Q: What makes this surface hard to bind?

A: It is a helical face with no single character. Tyrosine rings and a few small or greasy side chains favor close packing, but lysines and glutamates sit among them. A binder has to cover the rings while putting the right charge, or none, beside each charged residue. The target is the chaperone DnaK from *Collinsella stercoris*, possibly one domain of it; DnaK helps other proteins fold. Every structure and every effect on binding discussed here is a model's prediction, not an experimental finding.

Q: These are the two chains, the second being a 78-residue minibinder.
Target sequence: MNKDEVDRMVKEAEANAEADKKRKEVVEVRNQADSLCYQAEKTIKDMDGKGSEELVKKVEAALVTLKETLKGDDAEKIKADTEALTKPLYELSAELYKQTEAAKGPEGAAGGEKKAADDVVDAEVVDEDKK
Starting binder: DDDAEKIQIRLLDIMYSQLQKDRKSAEASGDEDRKKYQEKLKEALDDFRESLEFAEKHGLERHKKAVEKLLKELEKEE

Structure prediction before any mutation:
């Protein structure tokens, strides 16, 4: 090979390596975005209108935006829209979690299970699975 | 099933992962990106500490362990 062919081969190898890096980045960002979309849909469904309407609307709007962005391959925009969804979804999921914990046990069981803040809790591990 | 707890833990992991990518970008970039990262780090620390308080208040051991691990890593960065 002459020097011109070697230079061309090096440039082609560098271009291929860069393309592979960008492709891997898109896959990673897309996988994270897909996971977040699934969790957002599940959280909204589980809330069933019982949570903050403003927060649900914020999550829904960010979810719609992210799904539209996912139709393309703009990794930076997918990443930005994923971040825009993550914070409000975290807040909404926290509301659901608080409601779920309050609803799981009888009011006395919630107080009773933490009542000792000691080993008595283990002795009362006749939990809701045994009801 | 603890689906709500699993979702919270996954969201904490995602937020941490996003912050680590932002840190790497800030390390390779100029002062403006480093400043933006520091603001995001402060917000993440506040969010994770609030999450830990919730887990402690309600005896949520799996959630508590997950967020404590993430806070330990983030607090090393200051």
């Amino acid at each position: 090979m002459n020097k011109d062919e070697v230079d061309r081969m090096v440039k082609e190898a560098e271009a291929n390596a860069e393309a592979d890096k960008k492709r891997k980045e898109v896959v990673e960002v897309r996988n994270q975005a897909d996971s977040l979309c699934y969790q957002a849909e599940k959280t909204i469904k589980d809330m069933d209108g019982k949570g903050s309407e403003e927060l649900v609307k914020k999550v829904e709007a960010a979810l719609v935006t992210l799904k539209e962005t996912l139709k393309g391959d703009d990794a930076e925009k997918i990443k930005a829209d994923t971040e825009a969804l993550t914070k409000p979804l975290y807040e909404l999921s926290a509301e659901l979690y608080k409601q779920t914990e309050a609803a799981k046990g009888p009011e006395g069981a919630a107080g009773g299970e933490k009542k000792a803040a000691d080993d008595v809790v283990d002795a009362e591990v006749v939990d809701e699975d045994k009801k | 099933d603890d689906d709500a707890e699993k979702i919270q833990i996954r969201l904490l992991d995602i937020m941490y992962s996003q912050l680590q990518k932002d840190r790497k970008s800030a390390e390779a970039s100029g002062d403006e990106d480093r400043k933006k990262y520091q603001e995001k780090l402060k917000e993440a620390l506040d969010d994770f500490r609030e999450s830990l308080e919730f887990a402690e208040k309600h005896g949520l051991e799996r959630h508590k362990k997950a967020v404590e691990k993430l806070l330990k890593e983030l607090e090393k960065e200051e």
The first mutant carries L12Q and E73L. What do the old residues do?

A: Binder L12, in helix 1, only grazes the target's Y90. E73, in helix 3, has no steady target contact. The double mutant is predicted to be advantageous and becomes the parent. Q12 now hydrogen-bonds to Y90 and packs against it, while L73 still touches nothing steadily. A polar side chain that can bond to the tyrosine may explain the gain, but E73L is not tested separately.

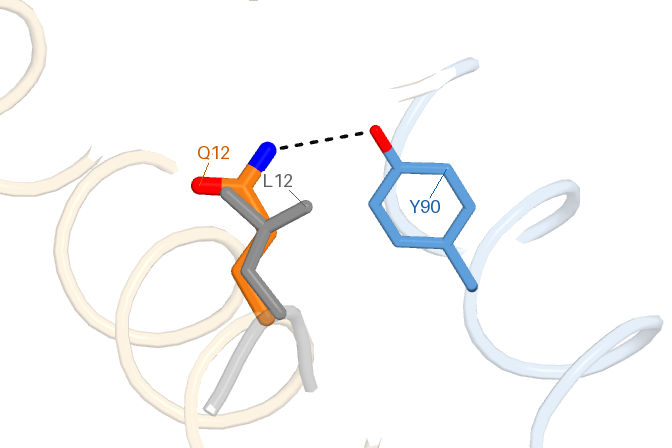
L12Q in close-up beside target residue Y90, with the old side chain gray, the new one orange and the target blue. Here and below, any dashes link polar atoms that lie close in one sampled model; the discussion ignores those that don't recur across predictions.

Q: Next, F54M with L60E?

A: In the parent, F54 in helix 2 packs on the target's Y97, K98 and E101, and L60, in a loop, packs on Y97 and E101. This mutant scores below the parent, which stays. M54 keeps Y97 and K98, E60 keeps only Y97, and the pose shifts. One likely factor is that E60 brings a negative charge toward the target's own E101, though the loss of the aromatic ring at 54 could matter as much.

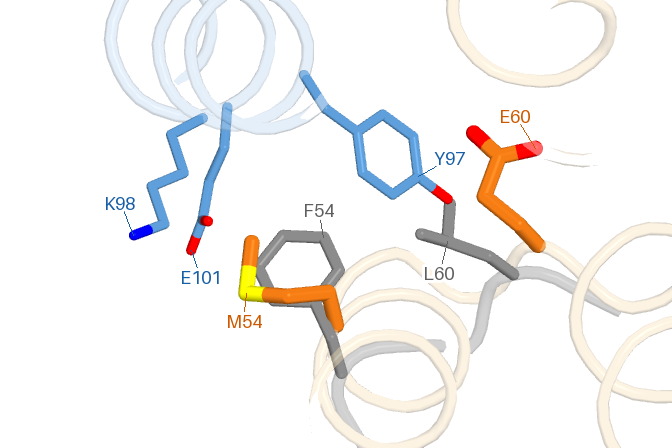
F54M and L60E in close-up, with target residues Y97, K98 and E101.

Q: What about Q18E and S51D?

A: Binder Q18, in helix 1, packs on the target's E83 and T86 and hydrogen-bonds to T86. S51, in helix 2, grazes Y90. Together the mutations are predicted to weaken binding, so the parent is unchanged. E18 keeps all of Q18's contacts and D51 gains a hydrogen bond to Y90, but Q12 loses its own bond to that tyrosine. The new negative charge at 18, next to E83, is a plausible cost.

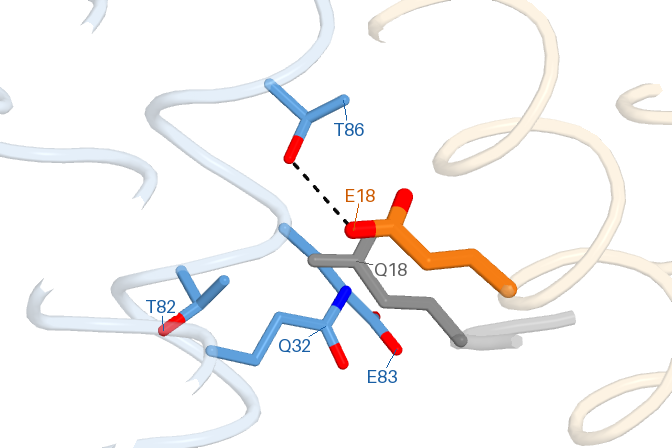
Q18E in close-up, with target residues Q32, T82, E83 and T86.

Q: Then try the opposite charge there: Q18R, along with E5K.

A: E5, in helix 1, packs on the target's Y97, and Q18 has the contacts just described. This mutant is predicted to be severely damaging and is not carried forward. The model settles on no reliable placement for the binder, so there are no new contacts to read. Charge alone doesn't explain it, since an arginine near E83 looks favorable on paper.

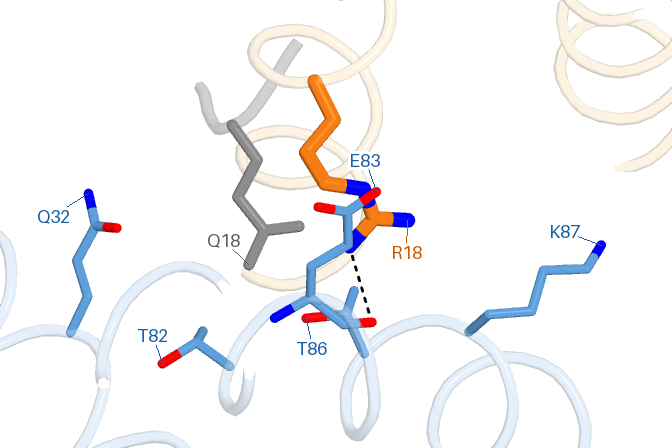
Q18R in close-up, with target residues Q32, T82, E83, T86 and K87.

Q: I7L and D47G?

A: I7, in helix 1, packs on the target's Q39. D47, in helix 2, forms a salt bridge with K87 and packs on Y90. The pair is expected to reduce affinity, and the parent stays. L7 keeps Q39 and adds S93, whereas G47 merely grazes Y90, and Q18 loses its contacts with T86. Glycine has no side chain to pair with K87, which probably contributes.

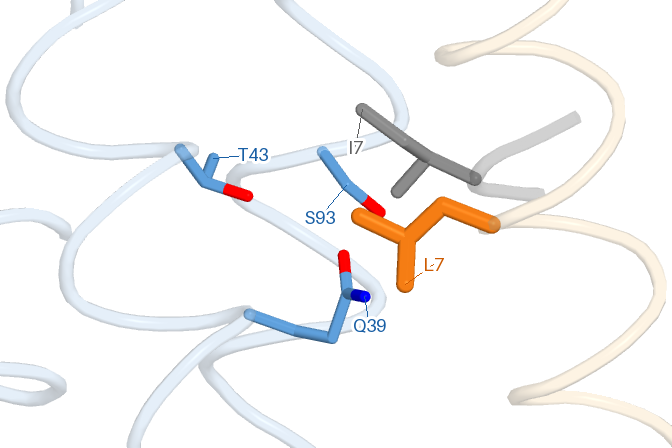
I7L in close-up, with target residues Q39, T43 and S93.

Q: Now a single mutation, K21I.

A: K21, in helix 1, just brushes the target's K79. The mutant scores below the parent and is dropped. I21 does gain packing on V29 and K79, but the pose shifts: I7 lets go of Q39, R10 picks it up, and binder E43 loses a salt bridge with K87. The extra greasy contact seems not to repay what is lost elsewhere.

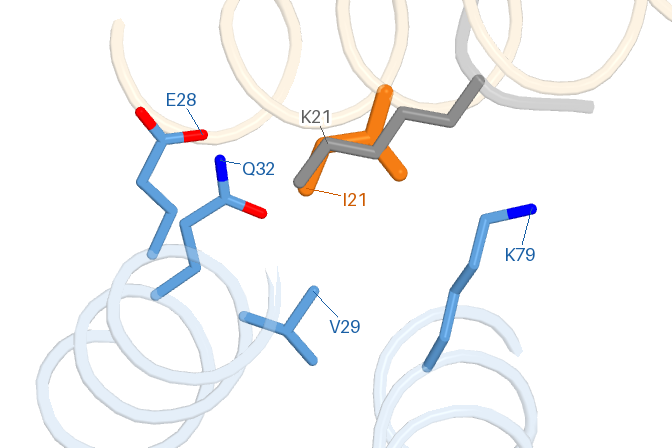
K21I in close-up, with target residues E28, V29, Q32 and K79.

Q: And D22R, also alone?

A: D22, in helix 1, sits close to the target's E83, so two negative charges face each other. Reversing the binder's charge is predicted to strengthen binding, and D22R joins the parent. R22 forms a salt bridge with E83. E43 loses its salt bridge with K87, but the model still favors the exchange, most likely because a repulsion has become an attraction.

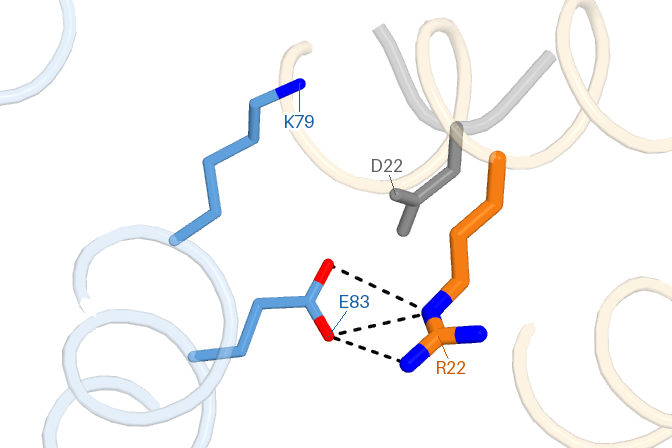
D22R in close-up, with target residues K79 and E83.

Q: Q8L and I9M on that new parent?

A: Q8, in helix 1, is busy: its side chain hydrogen-bonds to the backbone of the target's Y90 and to S93, and it packs on Y90, A94 and Y97. I9 has no steady contact. The double mutant is nevertheless expected to enhance affinity, and it becomes the parent. L8 gives up both hydrogen bonds and packs on Y90, S93 and A94. The pose shifts, with I14 reaching T86, M15 reaching K87 and S51 bonding to Y90, while E5 leaves Y97. Greasy packing may suit this patch better than polar contacts, though I9M could also have a part in it.

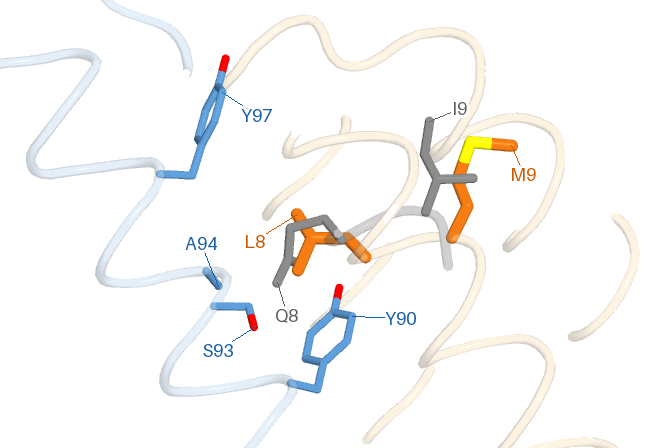
Q8L and I9M in close-up, with target residues Y90, S93, A94 and Y97.

Q: R22E with L60F?

A: R22 holds the salt bridge with the target's E83, and L60 packs on Y97. This mutant scores far below the parent, which stays. No trustworthy pose emerges, so the new contacts are unknown. Putting a negative charge back beside E83 is a reasonable suspect, and it agrees with the result for D22R, but L60F can't be cleared.

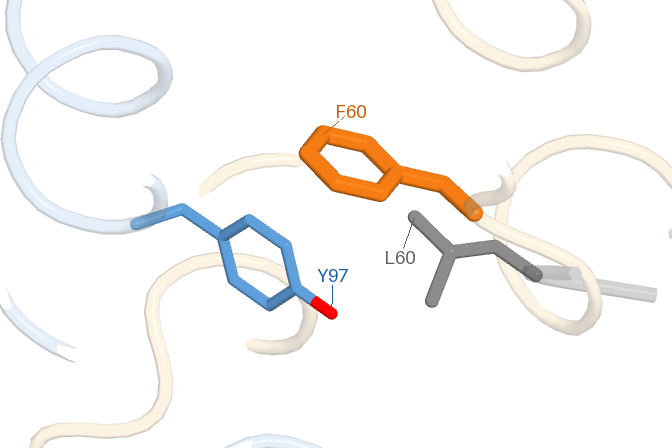
L60F in close-up, with target residue Y97.

Q: I14L and D47T?

A: I14, in helix 1, packs on the target's L36 and T86; D47 packs on K87 and forms a salt bridge with it. The pair is predicted to be damaging, and the parent holds. L14 keeps both contacts and adds Q32. T47 still packs on K87 but offers a hydrogen bond in place of the salt bridge. Losing the negative charge opposite a lysine is the likelier weakness.

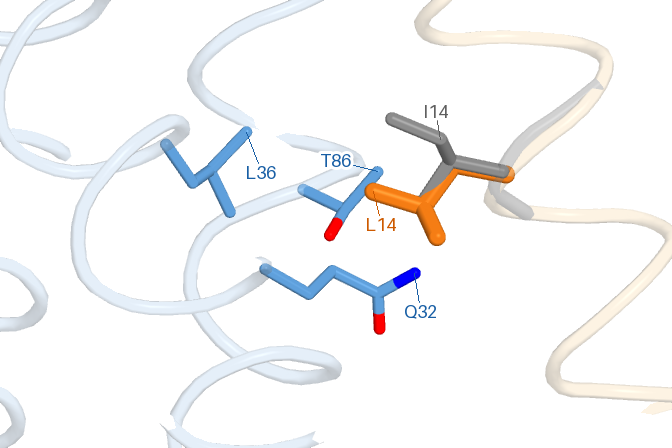
I14L in close-up, with target residues Q32, L36 and T86.

Q: Q18S and F54I?

A: Q18 packs on the target's E83 and hydrogen-bonds to T86, while F54 packs on A94, Y97 and K98. Binding is predicted to weaken greatly, and neither mutation is kept. Again the model finds no dependable pose. Both replacements are smaller, and isoleucine lacks the ring, so reduced contact is a fair guess that the prediction can't confirm.

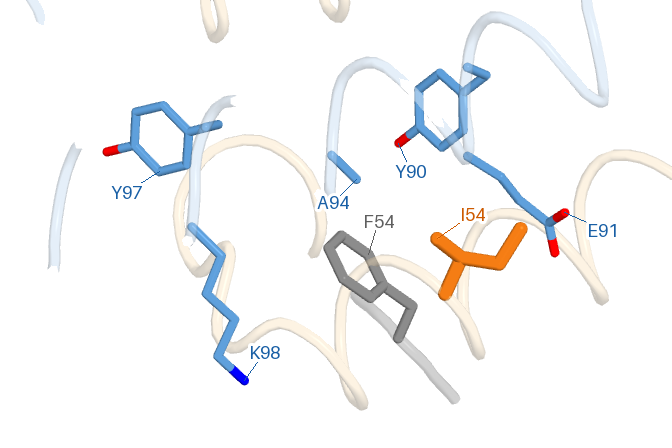
F54I in close-up, with target residues Y90, E91, A94, Y97 and K98.

Q: I7L returns, this time with H63V.

A: I7 packs on the target's Q39, and H63, in helix 3, hydrogen-bonds to Y90. The mutant is expected to reduce affinity sharply, so the parent remains. L7 again touches Q39 and S93. V63 has no steady contact, and M15 loses K87, though Q12 now packs on Y90. Valine's side chain can't hydrogen-bond, which may account for part of the drop.

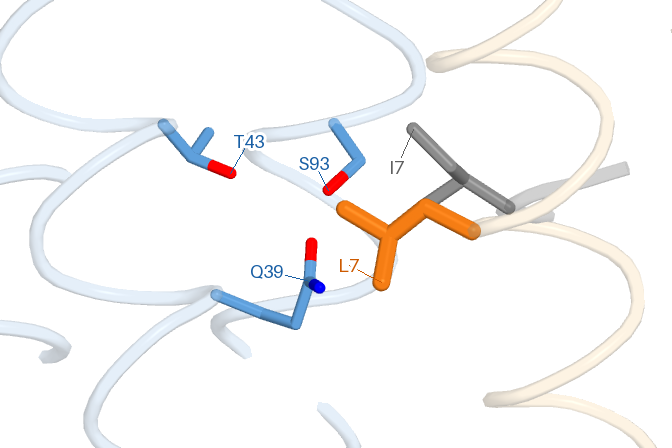
I7L in close-up, with target residues Q39, T43 and S93.

Q: I14V and F54L?

A: I14 packs on the target's L36 and T86; F54 covers A94, Y97 and K98. This one falls far below the parent and is left behind. V14 touches Q32 and T86 but not L36, and L54 keeps only A94. The pose shifts, and binder H58 loses a hydrogen bond to E101. Two smaller side chains probably cover less of the surface, with the ring at 54 missing as well.

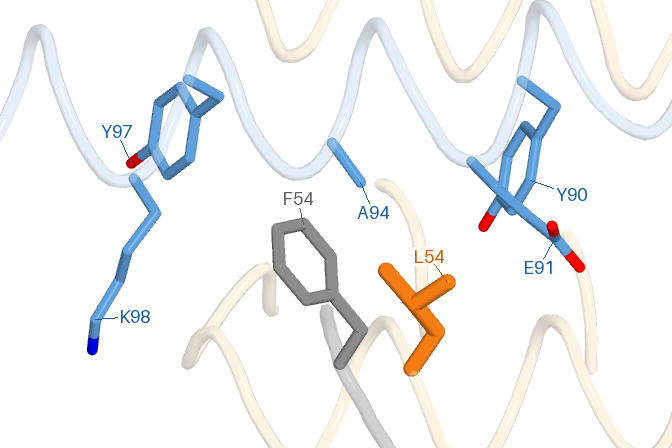
F54L in close-up, with target residues Y90, E91, A94, Y97 and K98.

Q: H58Y by itself?

A: H58, in helix 2, packs on the target's Y97 and K98 and hydrogen-bonds to E101. The mutation is predicted to be tolerated, scoring level with the parent, so it is not carried forward. Y58 packs on all three residues but no longer bonds to E101. One aromatic side chain stands in for another, and the added packing may offset the lost bond.

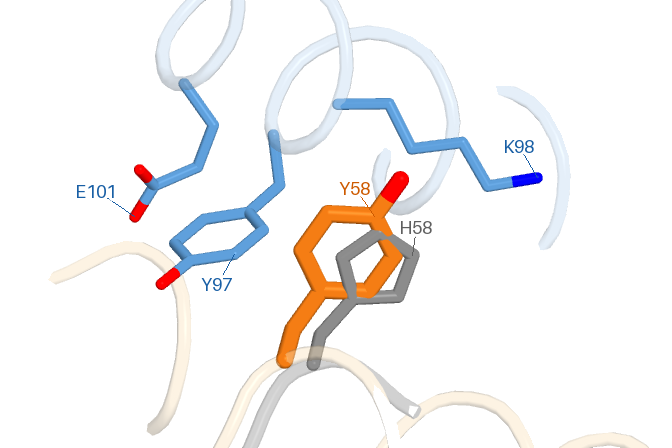
H58Y in close-up, with target residues Y97, K98 and E101.

Q: L11I and Q18S?

A: L11, in helix 1, packs on the target's L89 and Y90, and Q18 has its usual contacts with E83 and T86. The pair is predicted to be highly damaging, and the parent stays. I11 keeps both of L11's contacts. S18 still packs on E83 but loses the bond to T86, perhaps because serine is shorter. The pose shifts too, and M15 loses K87 and Y90.

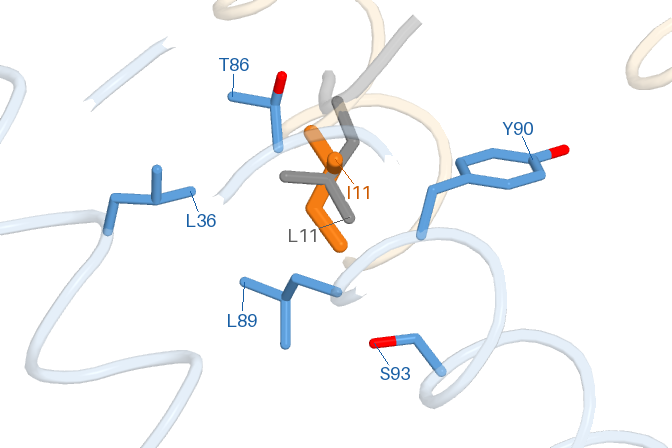
L11I in close-up, with target residues L36, T86, L89, Y90 and S93.

Q: Two tyrosines, M15Y and S51Y?

A: M15, in helix 1, packs on the target's T86, K87 and Y90. S51 packs on Y90 and hydrogen-bonds to it. The mutant scores below the parent and is set aside. Y15 only skims T86, Y51 packs on Y90 without the bond, and the pose shifts. The added bulk may simply not fit here.

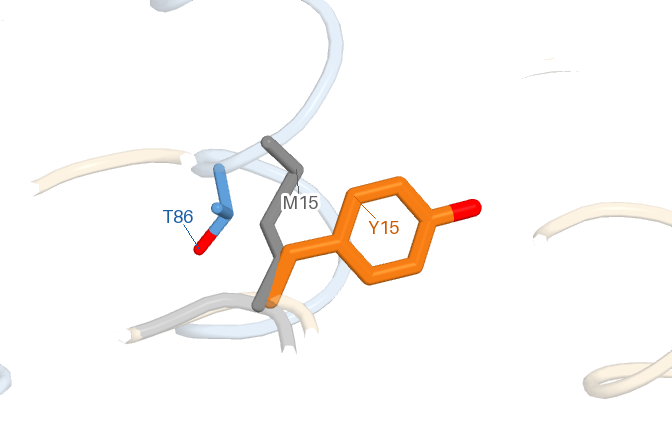
M15Y in close-up, with the old binder laid onto the new pose and target residue T86 shown.

Q: D2S and D47I?

A: D2, in the loop before helix 1, grazes the target's K42, and D47 holds its salt bridge with K87. Affinity is expected to fall steeply, so the parent is kept. S2 grazes Y97 instead. I47 packs on K87 and Y90 but can't form a salt bridge, a likely cost. The pose shifts: E5 gains Y97 and Q12 packs on Y90, while I14 loses T86, M15 loses K87 and H58 loses Y97.

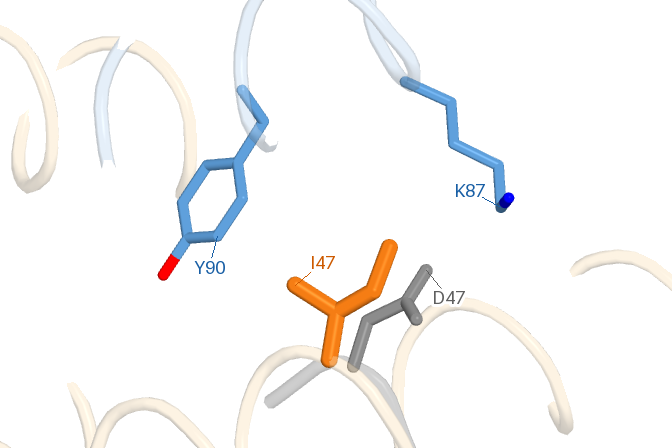
D47I in close-up, with the old binder laid onto the new pose and target residues K87 and Y90 shown.

Q: Which design ends up best?

A: It is the parent carrying L12Q, E73L, D22R, Q8L and I9M, and it is predicted to bind far better than the start.
Best design: DDDAEKILMRLQDIMYSQLQKRRKSAEASGDEDRKKYQEKLKEALDDFRESLEFAEKHGLERHKKAVEKLLKLLEKEE

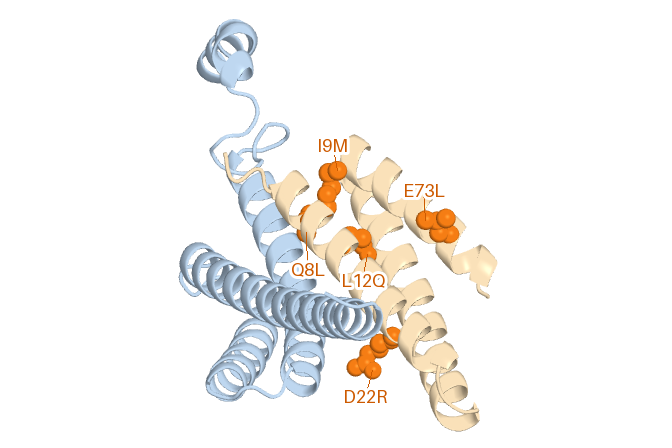
The whole final complex, with the target pale blue, the binder pale orange and the side chains that differ from the start as orange spheres.

Q: So what does this target want from a binder?

A: The predictions favor matching charges first. Position 22 wants a positive side chain for the target's E83, the clearest lesson because D22R is tested alone. Position 47 wants an aspartate for K87: glycine, threonine and isoleucine all fall short, though always alongside another mutation.

Around the tyrosines, the model favors leucine at 8 and glutamine at 12, each with a partner mutation that may share the credit. F54 looks worth keeping over Y97 and K98, since methionine, isoleucine and leucine all appear in losing pairs. Position 58 accepts histidine or tyrosine, and H63 and S51 supply hydrogen bonds to Y90.

Q18 is best left alone: glutamate, arginine and serine all occur in losing pairs. Similar caution applies to I7, L11, I14, M15 and L60, where no replacement tried comes out ahead, though none is tested alone. What to avoid is negative charge near E83, neutral side chains opposite K87, and greasy additions such as K21I that gain a contact while the rest of the interface shifts.